User: The target is a bacterial HxlR family transcriptional regulator.

Target sequence: MACPTRELLDRVGSKWTVMIVLLLADLGERRFGELRRRMPGVSQKMLTQTLRQLQDDGLVSRRVEPSSPPAVHYELTRLGGTLVGPLRALKQWAEDNMTQVKAAGGSA

Starting minibinder: SVLEALAAQLAMLKRLLNILQQLRSVFREIERNKEARLAELPGDSEEAKRIRERIREIKARIKILEDMMEKVRREMEEVERRMAEEAASQ

The predicted pose of the binder on its target:
Amino acid sequence: MACPTRELLDRVGSKWTVMIVLLLADLGERRFGELRRRMPGVSQKMLTQTLRQLQDDGLVSRRVEPSSPPAVHYELTRLGGTLVGPLRALKQWAEDNMTQVKAAGGSA
Amino acid sequence: SVLEALAAQLAMLKRLLNILQQLRSVFREIERNKEARLAELPGDSEEAKRIRERIREIKARIKILEDMMEKVRREMEEVERRMAEEAASQ
């Protein structure tokens, strides 16, 4: 039972998906580099792939700011925003579930 | 107490069921949007092939969520039964 939240997240998608959705919900529109710095352990390739899938599913939108160099921004779409509630609740549920196990006398 | 532990377990299961229902709703909307896009495309286009594959993946995920919801409902029924038994013994 070392990572019950991860088991549940695998059924929703990747852990990177959950992290991206919640970061954008908390912080608003963010650049690629800002997301990467907030996601320890994610490679540039994995972040790119996850953002592309989220964009393809209509959960994230991508915007290019014409600057030197160009800045790429990501934000939640309306549909992406509807994931925030259940994902926050899932995190809280997993944390509370581990607390319930400890209150009942540790591991069963 | 035993009754308090059962009540806490039931509350946790109810919260999980609600989360699963909300996730299923989001995936169903993704599926609907992709089906609408698919209807706009030539059936043999590469984009149509990719969308059909993604729809299959989304449907499989919805099925997993529905199976989990059913398991949670059955656990809730069992916990409720045990709570009734415990309350009657007090």
């Amino acid at each position: 039972m070392a990572c019950p939240t991860r088991e549940l997240l695998d059924r929703v998608g990747s852990k990177w998906t959950v992290m991206i959705v919640l970061l954008l919900a908390d912080l608003g529109e963010r650049r690629f580099g800002e997301l990467r710095r907030r996601m320890p352990g994610v490679s540039q390739k994995m972040l790119t792939q996850t953002l592309r899938q989220l964009q393809d599913d209509g959960l994230v939108s991508r915007r290019v700011e014409p600057s030197s160099p160009p800045a790429v921004h990501y934000e939640l779409t309306r549909l992406g925003g509807t994931l925030v509630g259940p994902l926050r609740a899932l995190k809280q549920w997993a944390e509370d579930n581990m607390t319930q196990v400890k209150a009942a006398g540790g591991s069963a | 107490s035993v009754l308090e532990a059962l009540a806490a377990q039931l509350a946790m299961l109810k919260r999980l069921l609600n989360i699963l229902q909300q996730l299923r709703s989001v995936f169903r909307e993704i599926e609907r949007n992709k089906e609408a896009r698919l209807a706009e495309l030539p059936g043999d286009s590469e984009e149509a092939k990719r969308i059909r594959e993604r729809i299959r993946e989304i449907k499989a995920r919805i099925k997993i969520l529905e199976d989990m919801m059913e398991k949670v409902r059955r656990e809730m029924e069992e916990v409720e039964r045990r709570m009734a038994e415990e309350a009657a013994s007090q």

Expert: None of these binders has been made or tested; their structures and binding effects are predictions.

User: What happens with K to Q at position 14, V to P at 26 and K to I at 34?

Expert: Predicted affinity is about unchanged, so the start remains the running best. Position 14 makes no steady contact, and proline keeps valine's contacts with target T82 and L83. I34 loses lysine's salt bridges to target D56 and D57, but binder R37 and R50 now pair with the former, perhaps compensating.

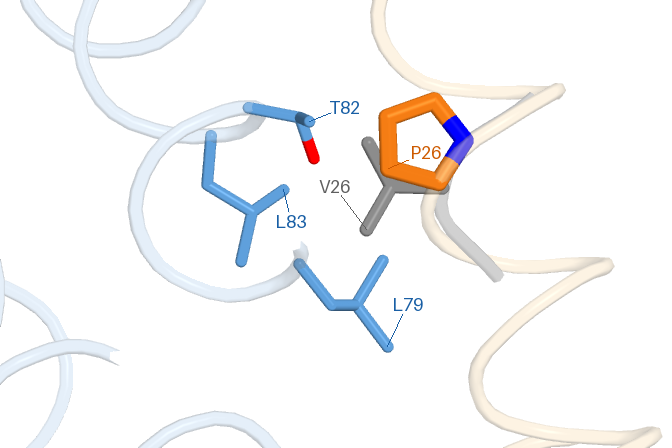
V to P at position 26 near target T82 and L83, with the old side chain gray, the new one orange and target residues blue. Only one of the repeated predictions is pictured each time, with dashes for its possible hydrogen bonds; the text follows the consensus of the predictions, so the two can differ.

User: What about I to F at position 19, R to D at 61 and M to L at 68?

Expert: This design is expected to be a much weaker binder. F19 loses isoleucine's contact with target W93, while L68 still touches target L8. D61 gives up arginine's hydrogen bonds to the backbone of target R11 and V12, plausibly because aspartate is short and cannot donate them.

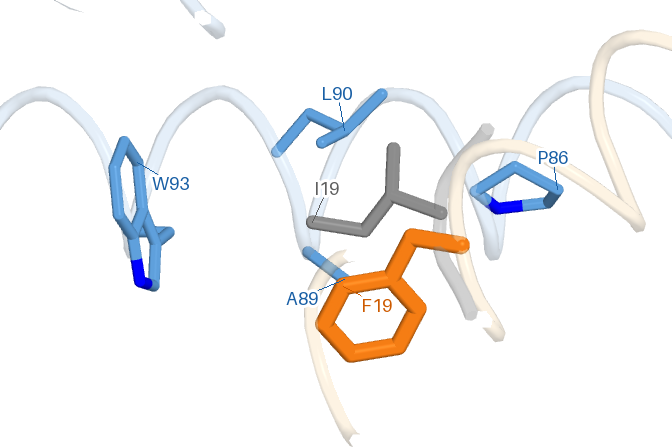
I to F at position 19, beside target A89, L90 and W93.

User: And R to F at position 15 with I to T at 30?

Expert: Predicted affinity decreases sharply. F15 cannot form arginine's salt bridge to target D96. The smaller, more polar T30 keeps target D57 but loses L59, which may loosen a hydrophobic part of the interface.

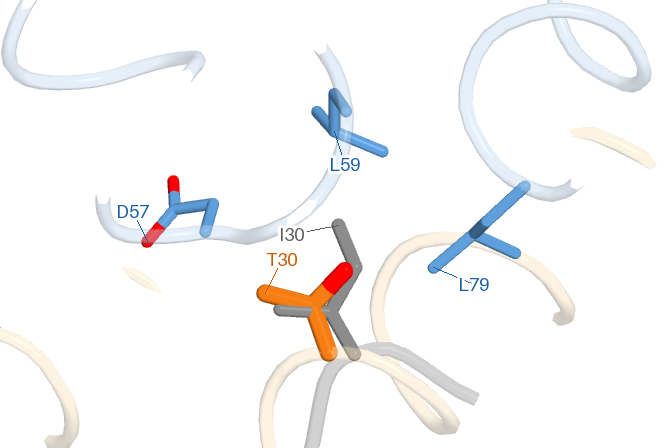
I to T at position 30, near target D57, L59 and L79.

User: How about R to K at position 15, L to S at 16 and R to E at 54?

Expert: These mutations are expected to reduce affinity greatly. The original residues touch target W93 and form salt bridges to D96 and D57. No reliable bound arrangement emerges, so repulsion between binder E54 and target D57 is only a possible cause.

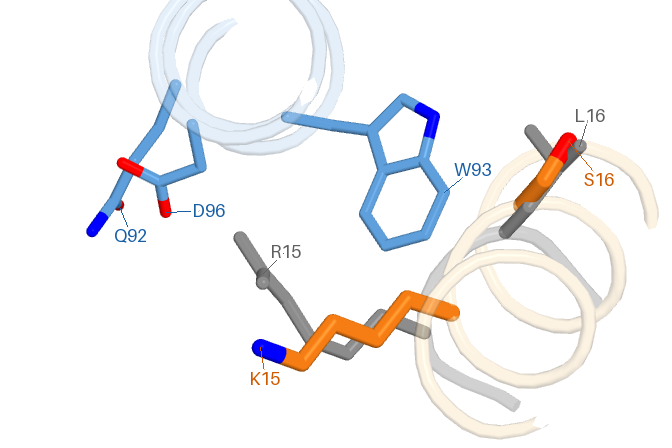
L to S at position 16 and R to K at 15, with target W93 and D96.

User: What do M to V at position 12, I to M at 19 and M to E at 68 do?

Expert: Predicted affinity decreases. Binder V12 still touches target W93 but loses the backbone hydrogen bond to it, along with contacts to D96, N97 and Q100. Binder M19 no longer meets that tryptophan, and E68 puts a charge against the target's hydrophobic L8, probably a poor match.

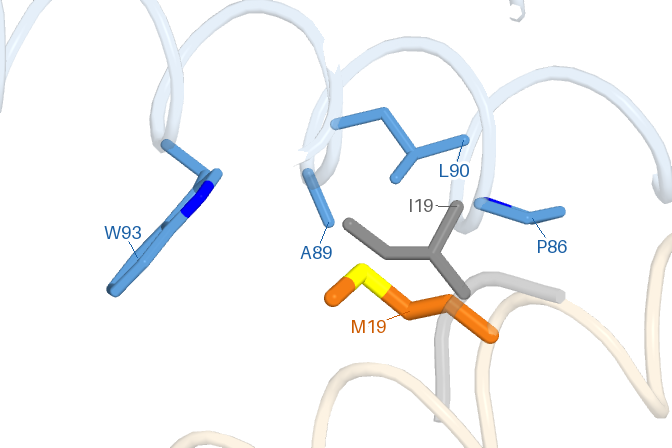
I to M at position 19, beside target A89, L90 and W93.

User: And L to V at position 16 with I to R at 19?

Expert: The design is expected to be a weaker binder. V16 retains target W93, whereas R19 trades it for P86 and lies against A89 and L90. That nonpolar surface likely suits a charged side chain poorly.

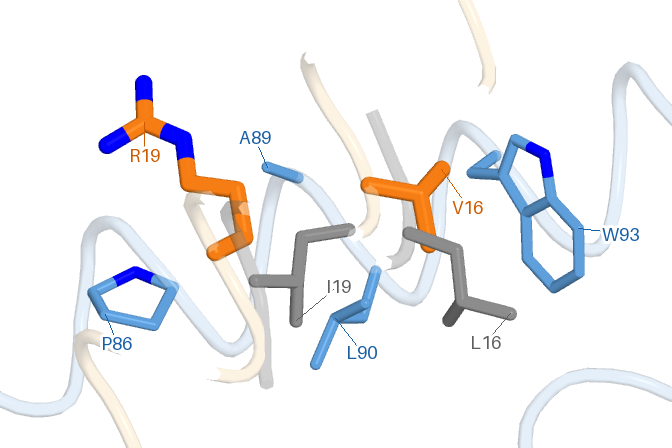
I to R at position 19 and L to V at 16, near target L90 and W93.

User: What about M to A at position 12, L to G at 16 and R to K at 61?

Expert: Predicted affinity holds roughly steady. Binder A12 and G16 lose their hold on target W93, and so does I19; the contacts don't explain why this costs so little. K61 preserves arginine's hydrogen bond to the backbone of target V12, though not to R11.

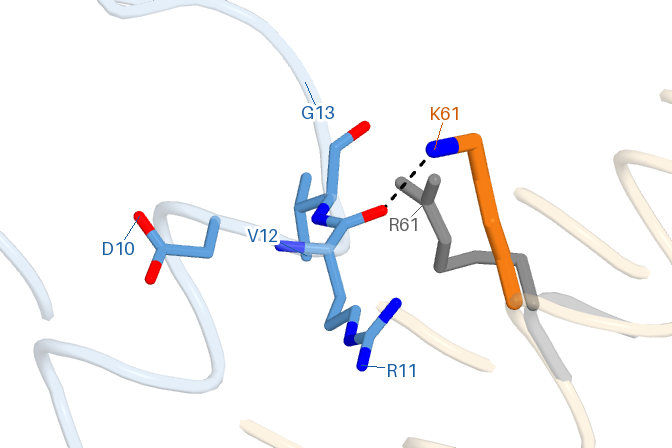
R to K at position 61, beside target R11 and V12.

User: How does R to Y at position 54 with M to I at 68 fare?

Expert: A large decrease in affinity is predicted. Tyrosine cannot replace arginine's salt bridge to target D57, and branched isoleucine may fit target L8 differently from methionine. The binder's placement is too uncertain to describe new contacts.

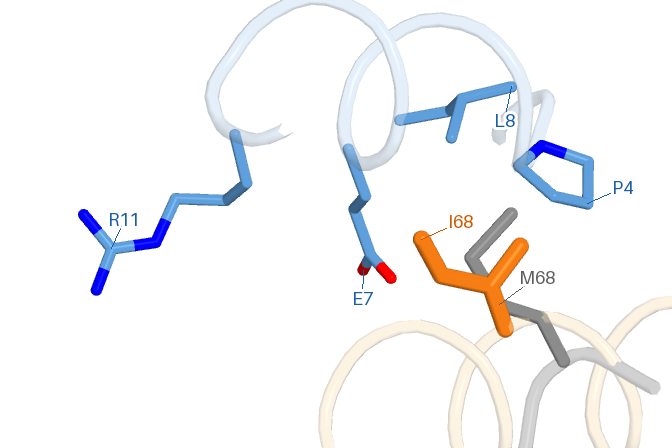
M to I at position 68, with target L8 and R11.

User: What about E to L at position 47 and I to W at 58?

Expert: The pair is expected to enhance affinity, and this design becomes the running best. Neither original residue steadily touches the target, nor does L47. W58, however, lies against target D57 and hydrogen bonds to it. Its large ring and NH donor make it the likelier contributor, though the mutations are not separated.

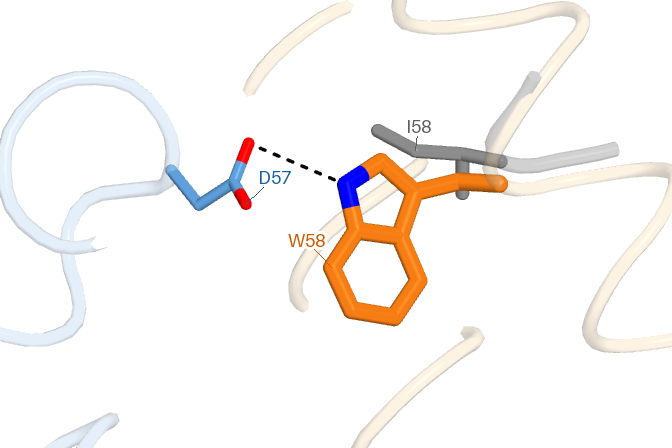
I to W at position 58, beside target D57.

User: And I to T at position 19 with R to T at 37?

Expert: Predicted affinity decreases relative to the new running best. T19 exchanges target W93 for P86 and brings a hydroxyl to a nonpolar patch, a plausible penalty. T37 loses only a glancing contact with target D56.

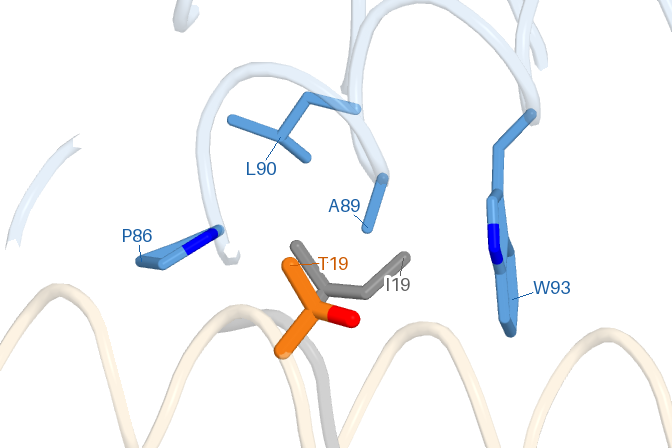
I to T at position 19, near target P86, L90 and W93.

User: What follows from Q to E at position 22, I to Q at 64 and L to Y at 65?

Expert: Little change in affinity is expected. E22 and Q64 keep the contacts with target P86 and R11, respectively. Y65 replaces packing against target L8 with a hydrogen bond to its backbone, possibly an even trade.

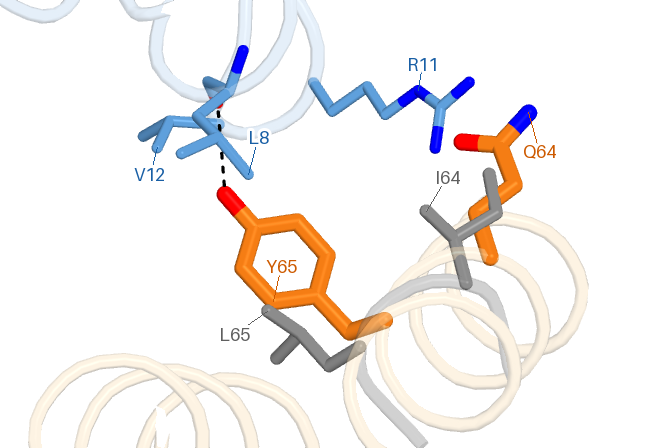
L to Y at position 65 and I to Q at 64, near target L8 and R11.

User: How about V to A at position 26 and R to H at 61?

Expert: Predicted affinity stays about the same. A26 keeps target T82 but loses L83, which binder I30 picks up. H61 moves the backbone hydrogen bond from target R11 to V12, suggesting that another donor can serve here.

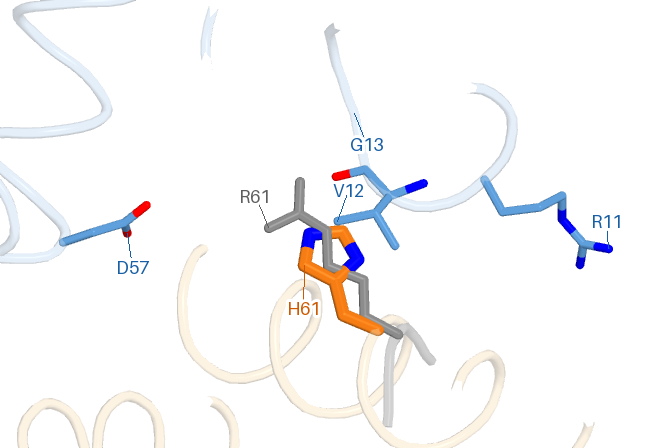
R to H at position 61, beside target R11 and V12.

User: And A to N at position 8, I to W at 19 and N to I at 33?

Expert: This is expected to be a far weaker binder. N8 loses a backbone hydrogen bond to target Q100, while position 33 still just grazes target L79. W19 keeps isoleucine's partners, but its bulk may disturb binder M12, which loses its hydrogen bond to target W93.

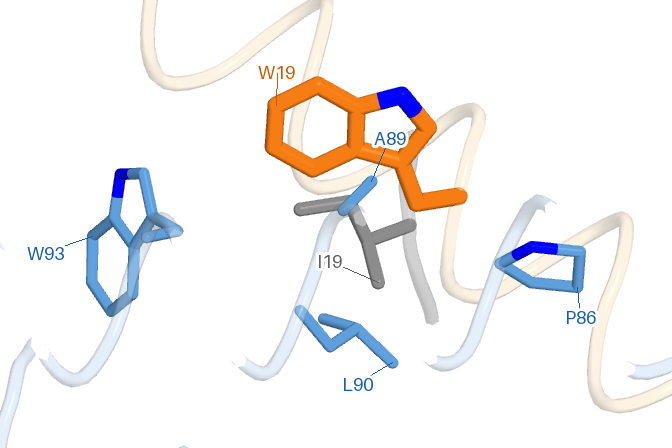
I to W at position 19, beside target A89, L90 and W93.

User: What about L to K at position 16, L to W at 23 and I to V at 64?

Expert: Together they are expected to reduce affinity substantially. K16 and V64 retain target W93 and R11, and W23 adds target V12, L83, L87 and L90 to leucine's contacts. Yet binder M12 loses its hydrogen bond and some packing, so the large ring may be wedging the surfaces apart.

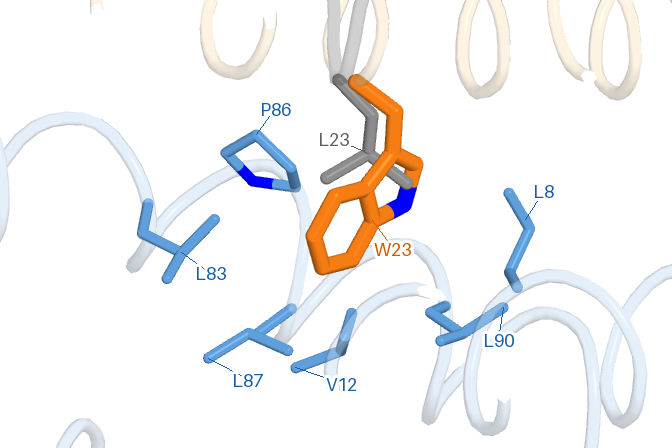
L to W at position 23, among target V12, L83, L87 and L90.

User: What happens with R to Q at position 15, F to Y at 27 and K to I at 34?

Expert: Predicted affinity increases, making this the running best. Y27 keeps phenylalanine's packing against target V12, adds a hydrogen bond to its backbone and reaches L83. Q15 and I34 give up salt bridges to target D96 and D57. The binder also shifts, bringing its L23 against target V12 and L87. Tyrosine's hydroxyl is a plausible contributor, but no design isolates it.

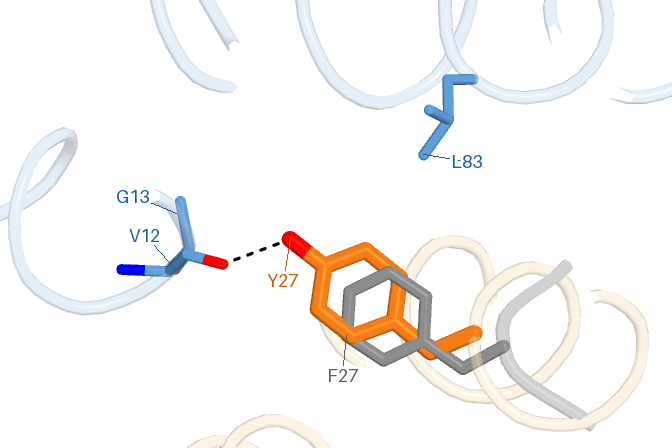
F to Y at position 27, near target V12, G13 and L83.

User: And A to R at position 36 with I to L at 51?

Expert: Affinity is expected to stay similar, so the running best stands. Position 36 has no steady target contact either way, and leucine touches target D56 as isoleucine does.

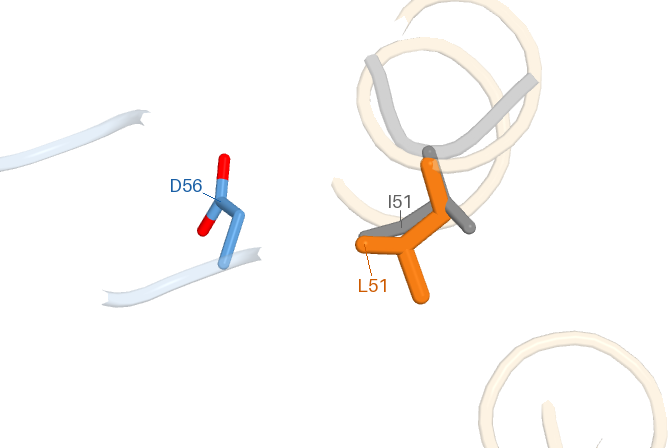
I to L at position 51, beside target D56.

User: Which design is best overall?

Expert: It combines R to Q at position 15, F to Y at 27, K to I at 34, E to L at 47 and I to W at 58. It is expected to be a much stronger binder than the start, with a confidently modelled interface.

Its sequence: SVLEALAAQLAMLKQLLNILQQLRSVYREIERNIEARLAELPGDSELAKRIRERIREWKARIKILEDMMEKVRREMEEVERRMAEEAASQ

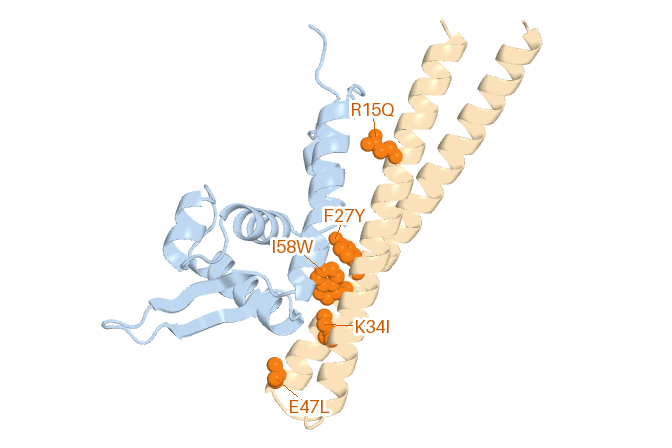
The final complex, with the target pale blue, the binder pale orange and side chains that differ from the start as orange spheres.

User: What does this target want from a binder?

Expert: The predictions favor medium-sized hydrophobic residues at binder positions 19, 23 and 30, covering the target surface from L59 and L79 to L90 and W93. They also favor aromatic hydrogen bond donors: Y27 at the backbone of target V12, and W58 at target D57. Binder R50 and R54 complement the target's acidic D56 and D57, while position 61 tolerates lysine or histidine.

Because mutations come in groups, individual blame is uncertain. Still, the predictions argue against replacing binder I19, R54 or M68, and against tryptophan at 23, threonine at 30 or aspartate at 61.